User: What is the target, and where does the binder sit on it?

Reply: It is a stress-response A/B barrel domain-containing protein from the Terrabacteria group. The site runs from a helix through a loop into a strand, with neighbouring loop and helix residues alongside.

User: Here is the target sequence: MLRHVVMFGWKPEVPAEKVREIEDAFRALPARIPQVAAFEWGTDVSVQGFSRGFTHCFVVSFASEADRDGYQAHPDHQAFIALSRPNVAQLLTFDYFTTT

And the starting nanobody, numbered sequentially along its chain: QVQLVESGGGLVQAGGSLRLSCAASGLTSSIVGVGWFRQAPGKEREFVAAIDTDGKTEYADSVKGRFTISRDNSKNTQYLQMNSLKPEDTAVYYCAAKGVYRGPGSYYAYYWGQGTQVTVSS

Folding the sequences together gives this model.
Amino acid sequence: MLRHVVMFGWKPEVPAEKVREIEDAFRALPARIPQVAAFEWGTDVSVQGFSRGFTHCFVVSFASEADRDGYQAHPDHQAFIALSRPNVAQLLTFDYFTTT
Amino acid sequence: QVQLVESGGGLVQAGGSLRLSCAASGLTSSIVGVGWFRQAPGKEREFVAAIDTDGKTEYADSVKGRFTISRDNSKNTQYLQMNSLKPEDTAVYYCAAKGVYRGPGSYYAYYWGQGTQVTVSS
Repeated sequence: MLRHVVMFGWKPEVPAEKVREIEDAFRALPARIPQVAAFEWGTDVSVQGFSRGFTHCFVVSFASEADRDGYQAHPDHQAFIALSRPNVAQLLTFDYFTTT
Repeated sequence: QVQLVESGGGLVQAGGSLRLSCAASGLTSSIVGVGWFRQAPGKEREFVAAIDTDGKTEYADSVKGRFTISRDNSKNTQYLQMNSLKPEDTAVYYCAAKGVYRGPGSYYAYYWGQGTQVTVSS
């Protein structure tokens, strides 16, 4: 399984309503994009102070790299990028294979 | 609980056809789509075809024009018609159903069948 980890930190001026809109849009992708094999997300609850301004983490899982590439090219993913990217101050992505 | 049982696999000559069936039980309104994946020996499992609850279909580029996914909601069964088969289509084919888990954060995952072997001889 390939894990695609995405973390966001929002621009200071982005209102909470816009953040919720982006959350809902990302949560809609797994139902629309069949290459997504698993999906989970959450907001930061860490206590050590090392989150570096990131507040949101999404984990999108794929059966293969080809399926991840198909997800990234999917029109619904492109529409999500157009909605989310202007509001993002920081973006981190990290992809790894599980050893299951 | 969701159970998926594939049938219709077997040995076929290149250029031939097979029809895979997947009987599903335990499906709920939390299922958002069904599909097929395949895994050849020594390779990653890869997406083949899917159909959502609205009947919208998607296919991997490697099978477009040759494979057709369909479903019969009255029988909780989905089908994969595979035409113009090639040796590179040789794999274990897995039926899949995507469920929604409602917890503190929404999450999605596929339920998997046990797989059916398709072997295409040259």

Reply: That helix, loop and strand span target R27 to G42, and the neighbours include A63 to E65, D67 and H74. All structures and effects of sequence changes here are computed, not measured.

User: Is complex formation predicted to be favoured or disfavoured by Y110R in the binder?

Reply: Strongly disfavoured. In CDR3, Y110 hydrogen-bonds to the backbone of target P34, rests against A37 and pairs with it backbone to backbone. Arginine yields no reliable pose, perhaps because a charge suits this nonpolar patch poorly.

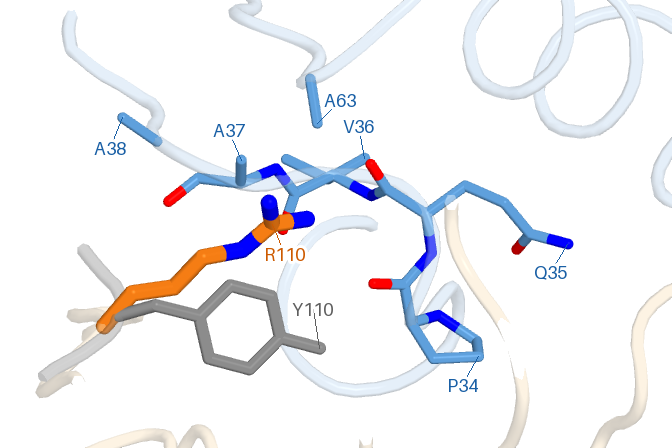
Y110R laid onto the parent's pose near target P34 and A37, with the old side chain gray, the new one orange and target residues blue. Throughout, dashed lines are the polar contacts of just the one model drawn; the description keeps to bonds found in a majority of the models.

User: Does the E58V variant show enhanced predicted affinity over the parent?

Reply: No, greatly diminished. In CDR2, E58 lies against target P34 and hydrogen-bonds to H74. Valine keeps the proline contact but cannot make that bond, which may account for part of the loss.

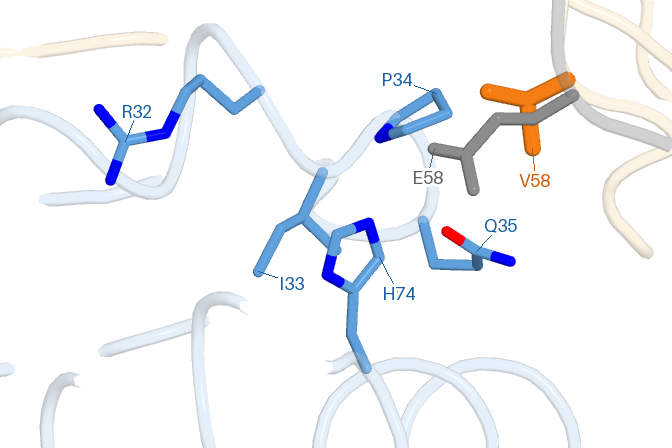
E58V beside target P34 and H74.

User: What does Y108R do to predicted affinity?

Reply: Lowers it sharply. In CDR3, Y108 covers target P30, A31 and F39, hydrogen-bonds to the R27 backbone and pairs its own backbone with that of F39. Arginine, probably a poor substitute for a ring on this hydrophobic surface, leaves the pose uncertain.

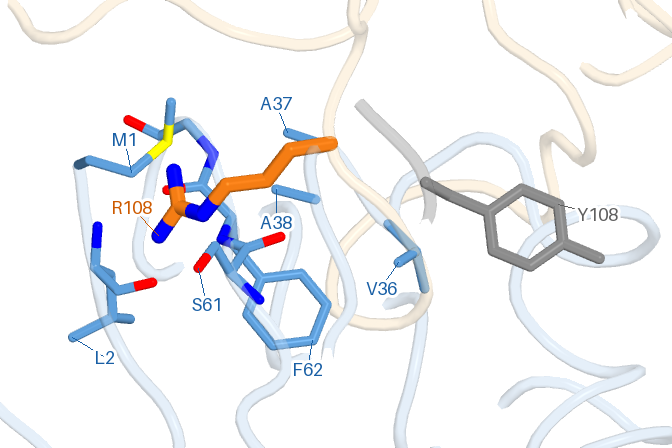
Y108R laid onto the parent's pose, with target V36, A37 and A38.

User: Judge Y110K: does predicted binding drop?

Reply: Yes, steeply. The binder adopts a different pose, where lysine touches target P34 and hydrogen-bonds to the P34 and V36 backbones. The pairing with A37 is gone, and the new bonds apparently do not compensate.

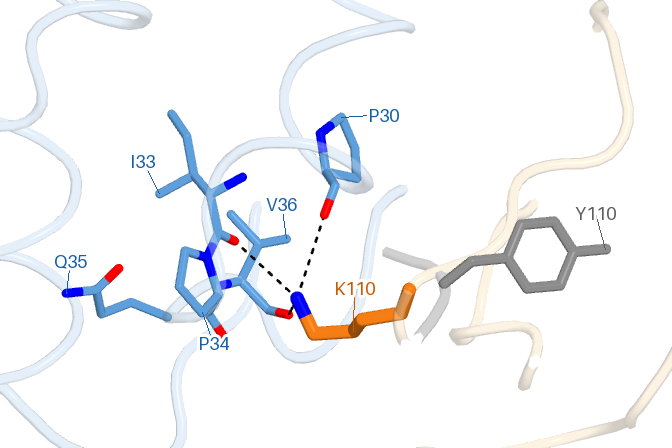
Y110K near target P34 and V36, with the parent laid onto the new pose.

User: Is the modelled complex favoured or disfavoured by Y110F?

Reply: Heavily disfavoured, with no dependable pose. Phenylalanine lacks only the hydroxyl that bonds to the target P34 backbone. That suggests the ring is a poor fit without its polar tip, though other side chains need not behave alike.

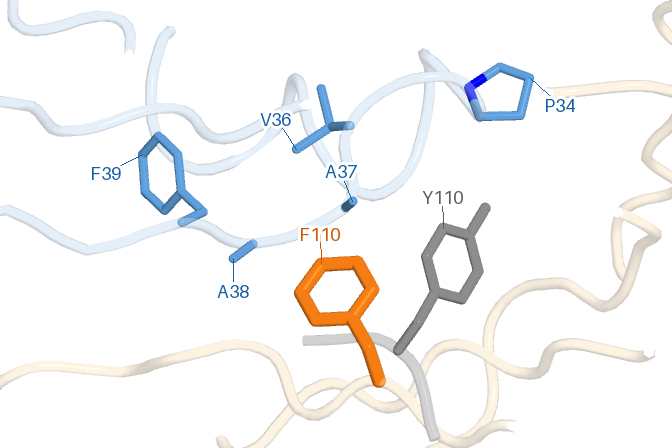
Y110F with target P34 and A37.

User: Does G105S+Y107K show enhanced predicted affinity?

Reply: Yes, enhanced, and it becomes the parent. Both positions are in CDR3. G105 only grazes target W41, whereas serine packs against it and adds hydrogen bonds. K107 keeps the tyrosine's contact with target E40 and adds a salt bridge. Either change could be responsible, or both.

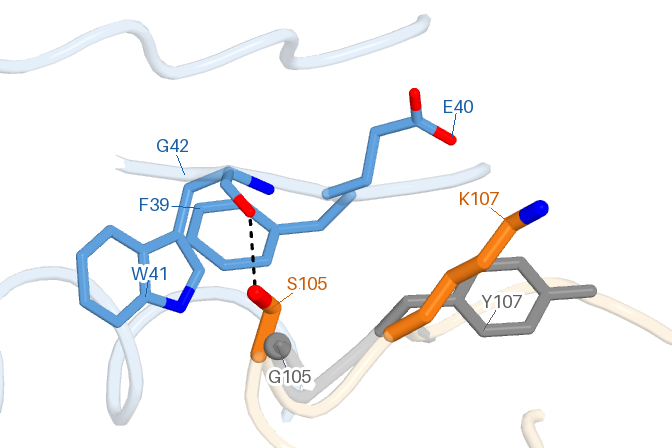
G105S+Y107K beside target E40 and W41.

User: What does Y101S+S105G do to computed affinity?

Reply: Lowers it. Neither residue at CDR3 position 101 touches the target steadily. Glycine at 105 gives up the hydrogen bonds and packing with target W41, and K107 loses its salt bridge to E40. Serine may therefore steady this stretch, although Y101S could also contribute to the decline.

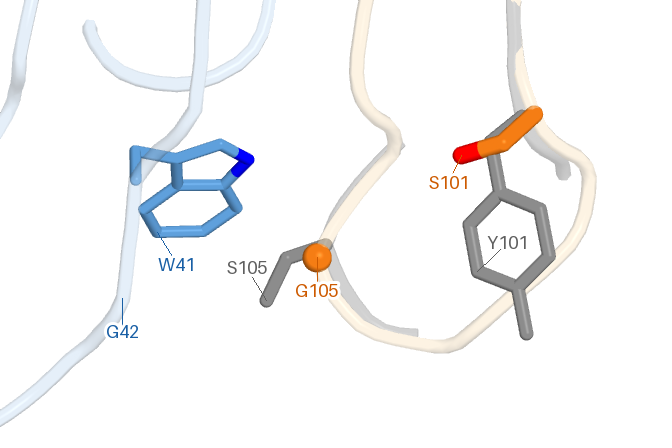
Y101S+S105G, with target W41 and G42.

User: Judge K98T: is binding expected to drop?

Reply: Yes, severely. From CDR3, K98 hydrogen-bonds to the backbones of target P30, I33 and V36, where carbonyls at the end of the helix and in the loop can surround its positive tip. Threonine is short and neutral, so it presumably cannot fill this role, and no convincing pose emerges.

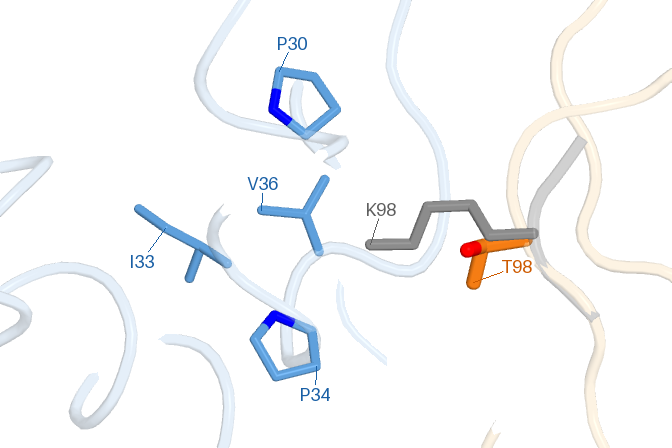
K98T laid onto the parent's pose, near target P30, I33 and V36.

User: Is predicted complex formation favoured or disfavoured by Y108E?

Reply: Strongly disfavoured, and the binder has no well-defined placement. Glutamate would put a charge where the ring covers target P30, A31 and F39. As with arginine, that probably clashes with the patch's nonpolar character.

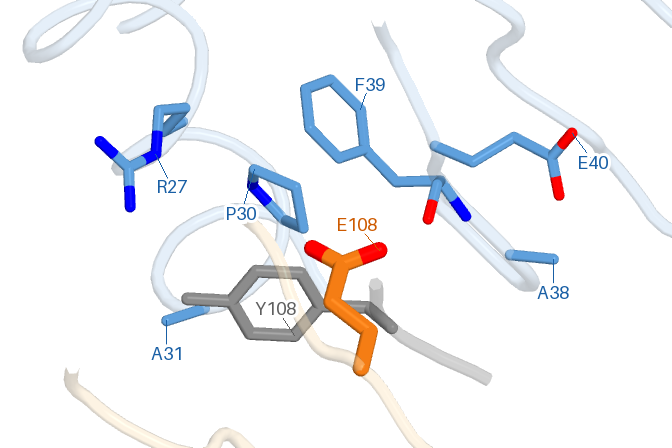
Y108E laid onto the parent's pose, near target P30, A31 and F39.

User: Does S106T enhance modelled affinity?

Reply: Yes, and it is carried forward. In CDR3, S106 hydrogen-bonds to target R27, while threonine packs against it instead, plausibly using its extra methyl group. The gain comes even though S105 loses one hydrogen bond to W41 and K107 no longer packs against E40.

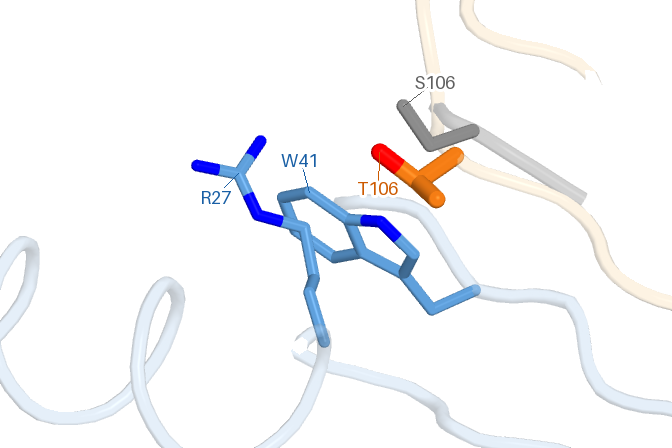
S106T beside target R27 and W41.

User: What does Y108W+Y110F do to predicted affinity?

Reply: Lowers it greatly, leaving no trustworthy pose. Both hydroxyls that bond to the target backbone, at R27 and P34, are removed. Y110F is already damaging alone in the starting design, so tryptophan's own effect is unknown.

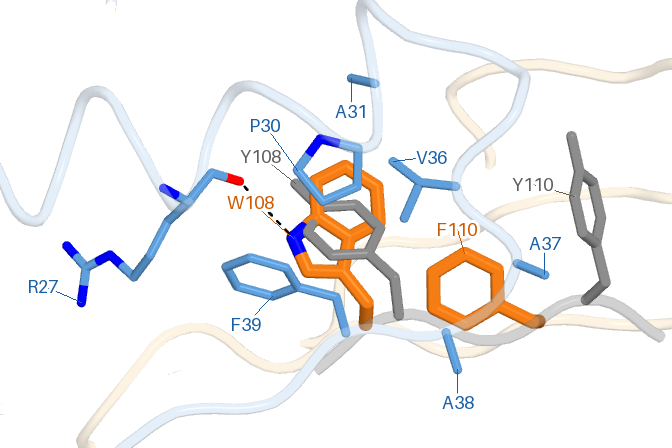
Y108W+Y110F along target R27, P30 and V36 to F39.

User: Judge Y108M: does computed binding drop?

Reply: Yes, by a lot. Methionine lies along target V36 to F39, losing the contacts with R27, P30 and A31 and the backbone pairing with F39. Binder K56 gains a salt bridge to target D76, but framework F37 and R45 leave target A63. Hydrophobicity alone seems insufficient at 108.

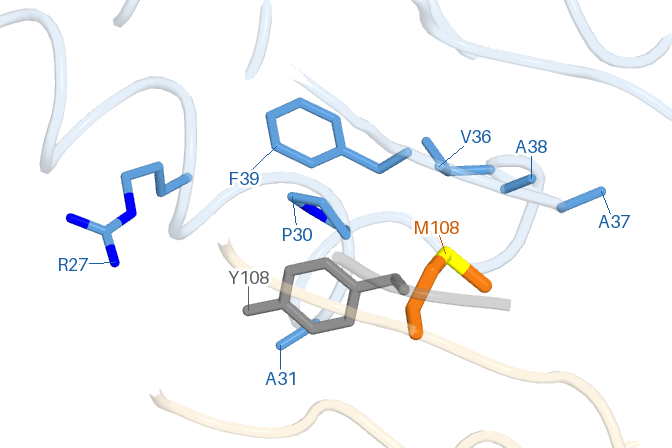
Y108M with target P30, A31 and V36 to F39.

User: Is the predicted complex favoured or disfavoured by E58S+Y110M?

Reply: Neither; it is about level, and the parent stays. S58 still touches target P34 but loses H74. M110 loses the hydrogen bond to P34 yet retains both packing and backbone pairing with A37. Neither lost bond is therefore indispensable in this combination. The contacts do not explain why it fares so much better than E58V or Y110F.

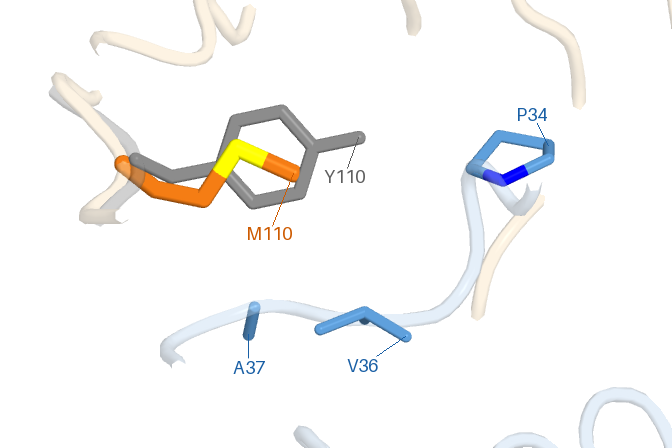
Y110M beside target P34, V36 and A37.

User: Does E58Q show enhanced predicted affinity?

Reply: Yes, and it becomes the parent. Glutamine keeps the contact with target P34 and the hydrogen bond to H74, and adds one to the R32 backbone. Its amide can donate to a carbonyl, as a charged glutamate cannot, which likely explains the gain.

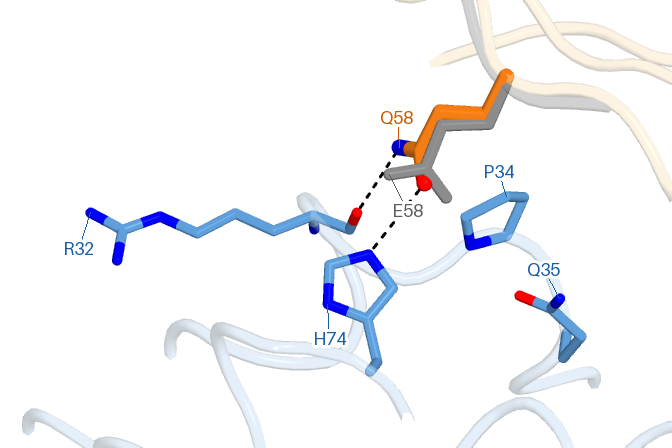
E58Q among target R32, P34 and H74.

User: What does Y108L do to expected affinity?

Reply: Lowers it substantially. Leucine touches target P30 and V36 to A38, but loses the R27 hydrogen bond and the pairing with F39. Binder V100 and T106 gain contacts, while F37 leaves target A63 and S105 stops packing against W41. The smaller side chain seems to let the interface shift.

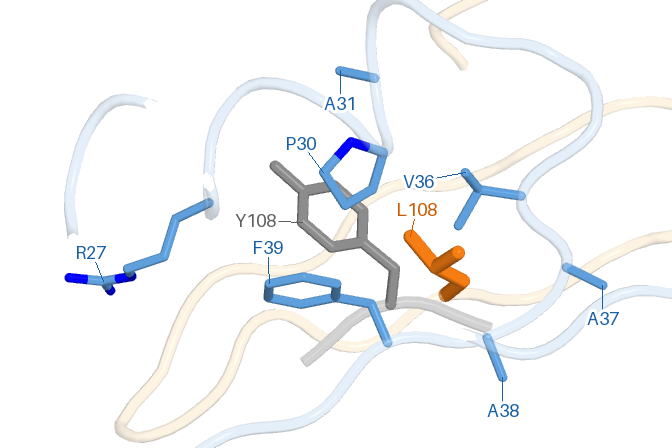
Y108L with target P30 and V36 to F39.

User: Judge Y108N: does predicted binding drop?

Reply: Yes, sharply. Asparagine merely brushes target A37 and A38, and none of the tyrosine's contacts survives. It is probably too short and polar to span the gap between helix and strand.

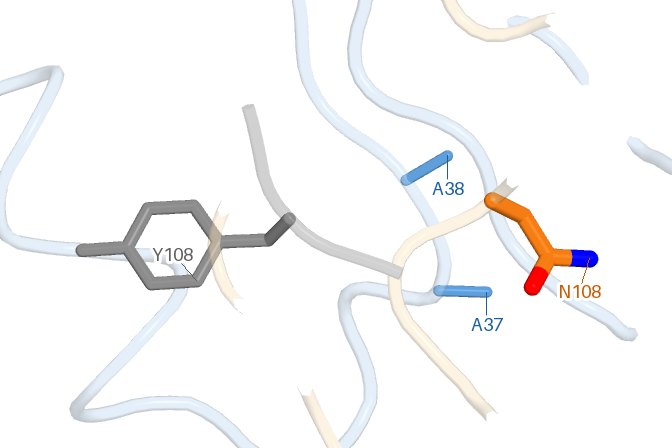
Y108N near target A37 and A38, with the parent laid onto the new pose.

User: Which design is best overall?

Reply: The one carrying E58Q+G105S+S106T+Y107K, which has a confidently modelled interface and is predicted to bind far better than the start.

Its sequence is: QVQLVESGGGLVQAGGSLRLSCAASGLTSSIVGVGWFRQAPGKEREFVAAIDTDGKTQYADSVKGRFTISRDNSKNTQYLQMNSLKPEDTAVYYCAAKGVYRGPSTKYAYYWGQGTQVTVSS

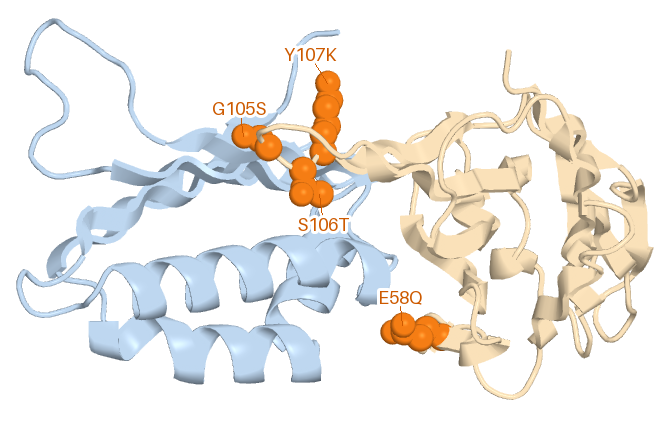
The final complex, with the target pale blue, the binder pale orange and the side chains that differ from the start as orange spheres.

User: What does this target want from a binder?

Reply: The predictions favour a CDR3 that pairs with the target strand at A37 and F39 and bonds to the nearby backbone. That means lysine at binder position 98, tyrosine at 108 to bridge helix and strand, and tyrosine at 110, where methionine is tolerated alongside E58S.

Around this core, they favour glutamine at 58 to reach target R32 and H74, and threonine at 106 against R27. Serine at 105, against W41, and lysine at 107 help as a pair, though K107 keeps no steady contact in the final model. Binder F37, R45 and F47 add framework packing around target A63 and P34, but are untested.

The predictions disfavour threonine at 98, valine at 58, phenylalanine or a positive charge at 110, and charged, small polar or aliphatic replacements at 108.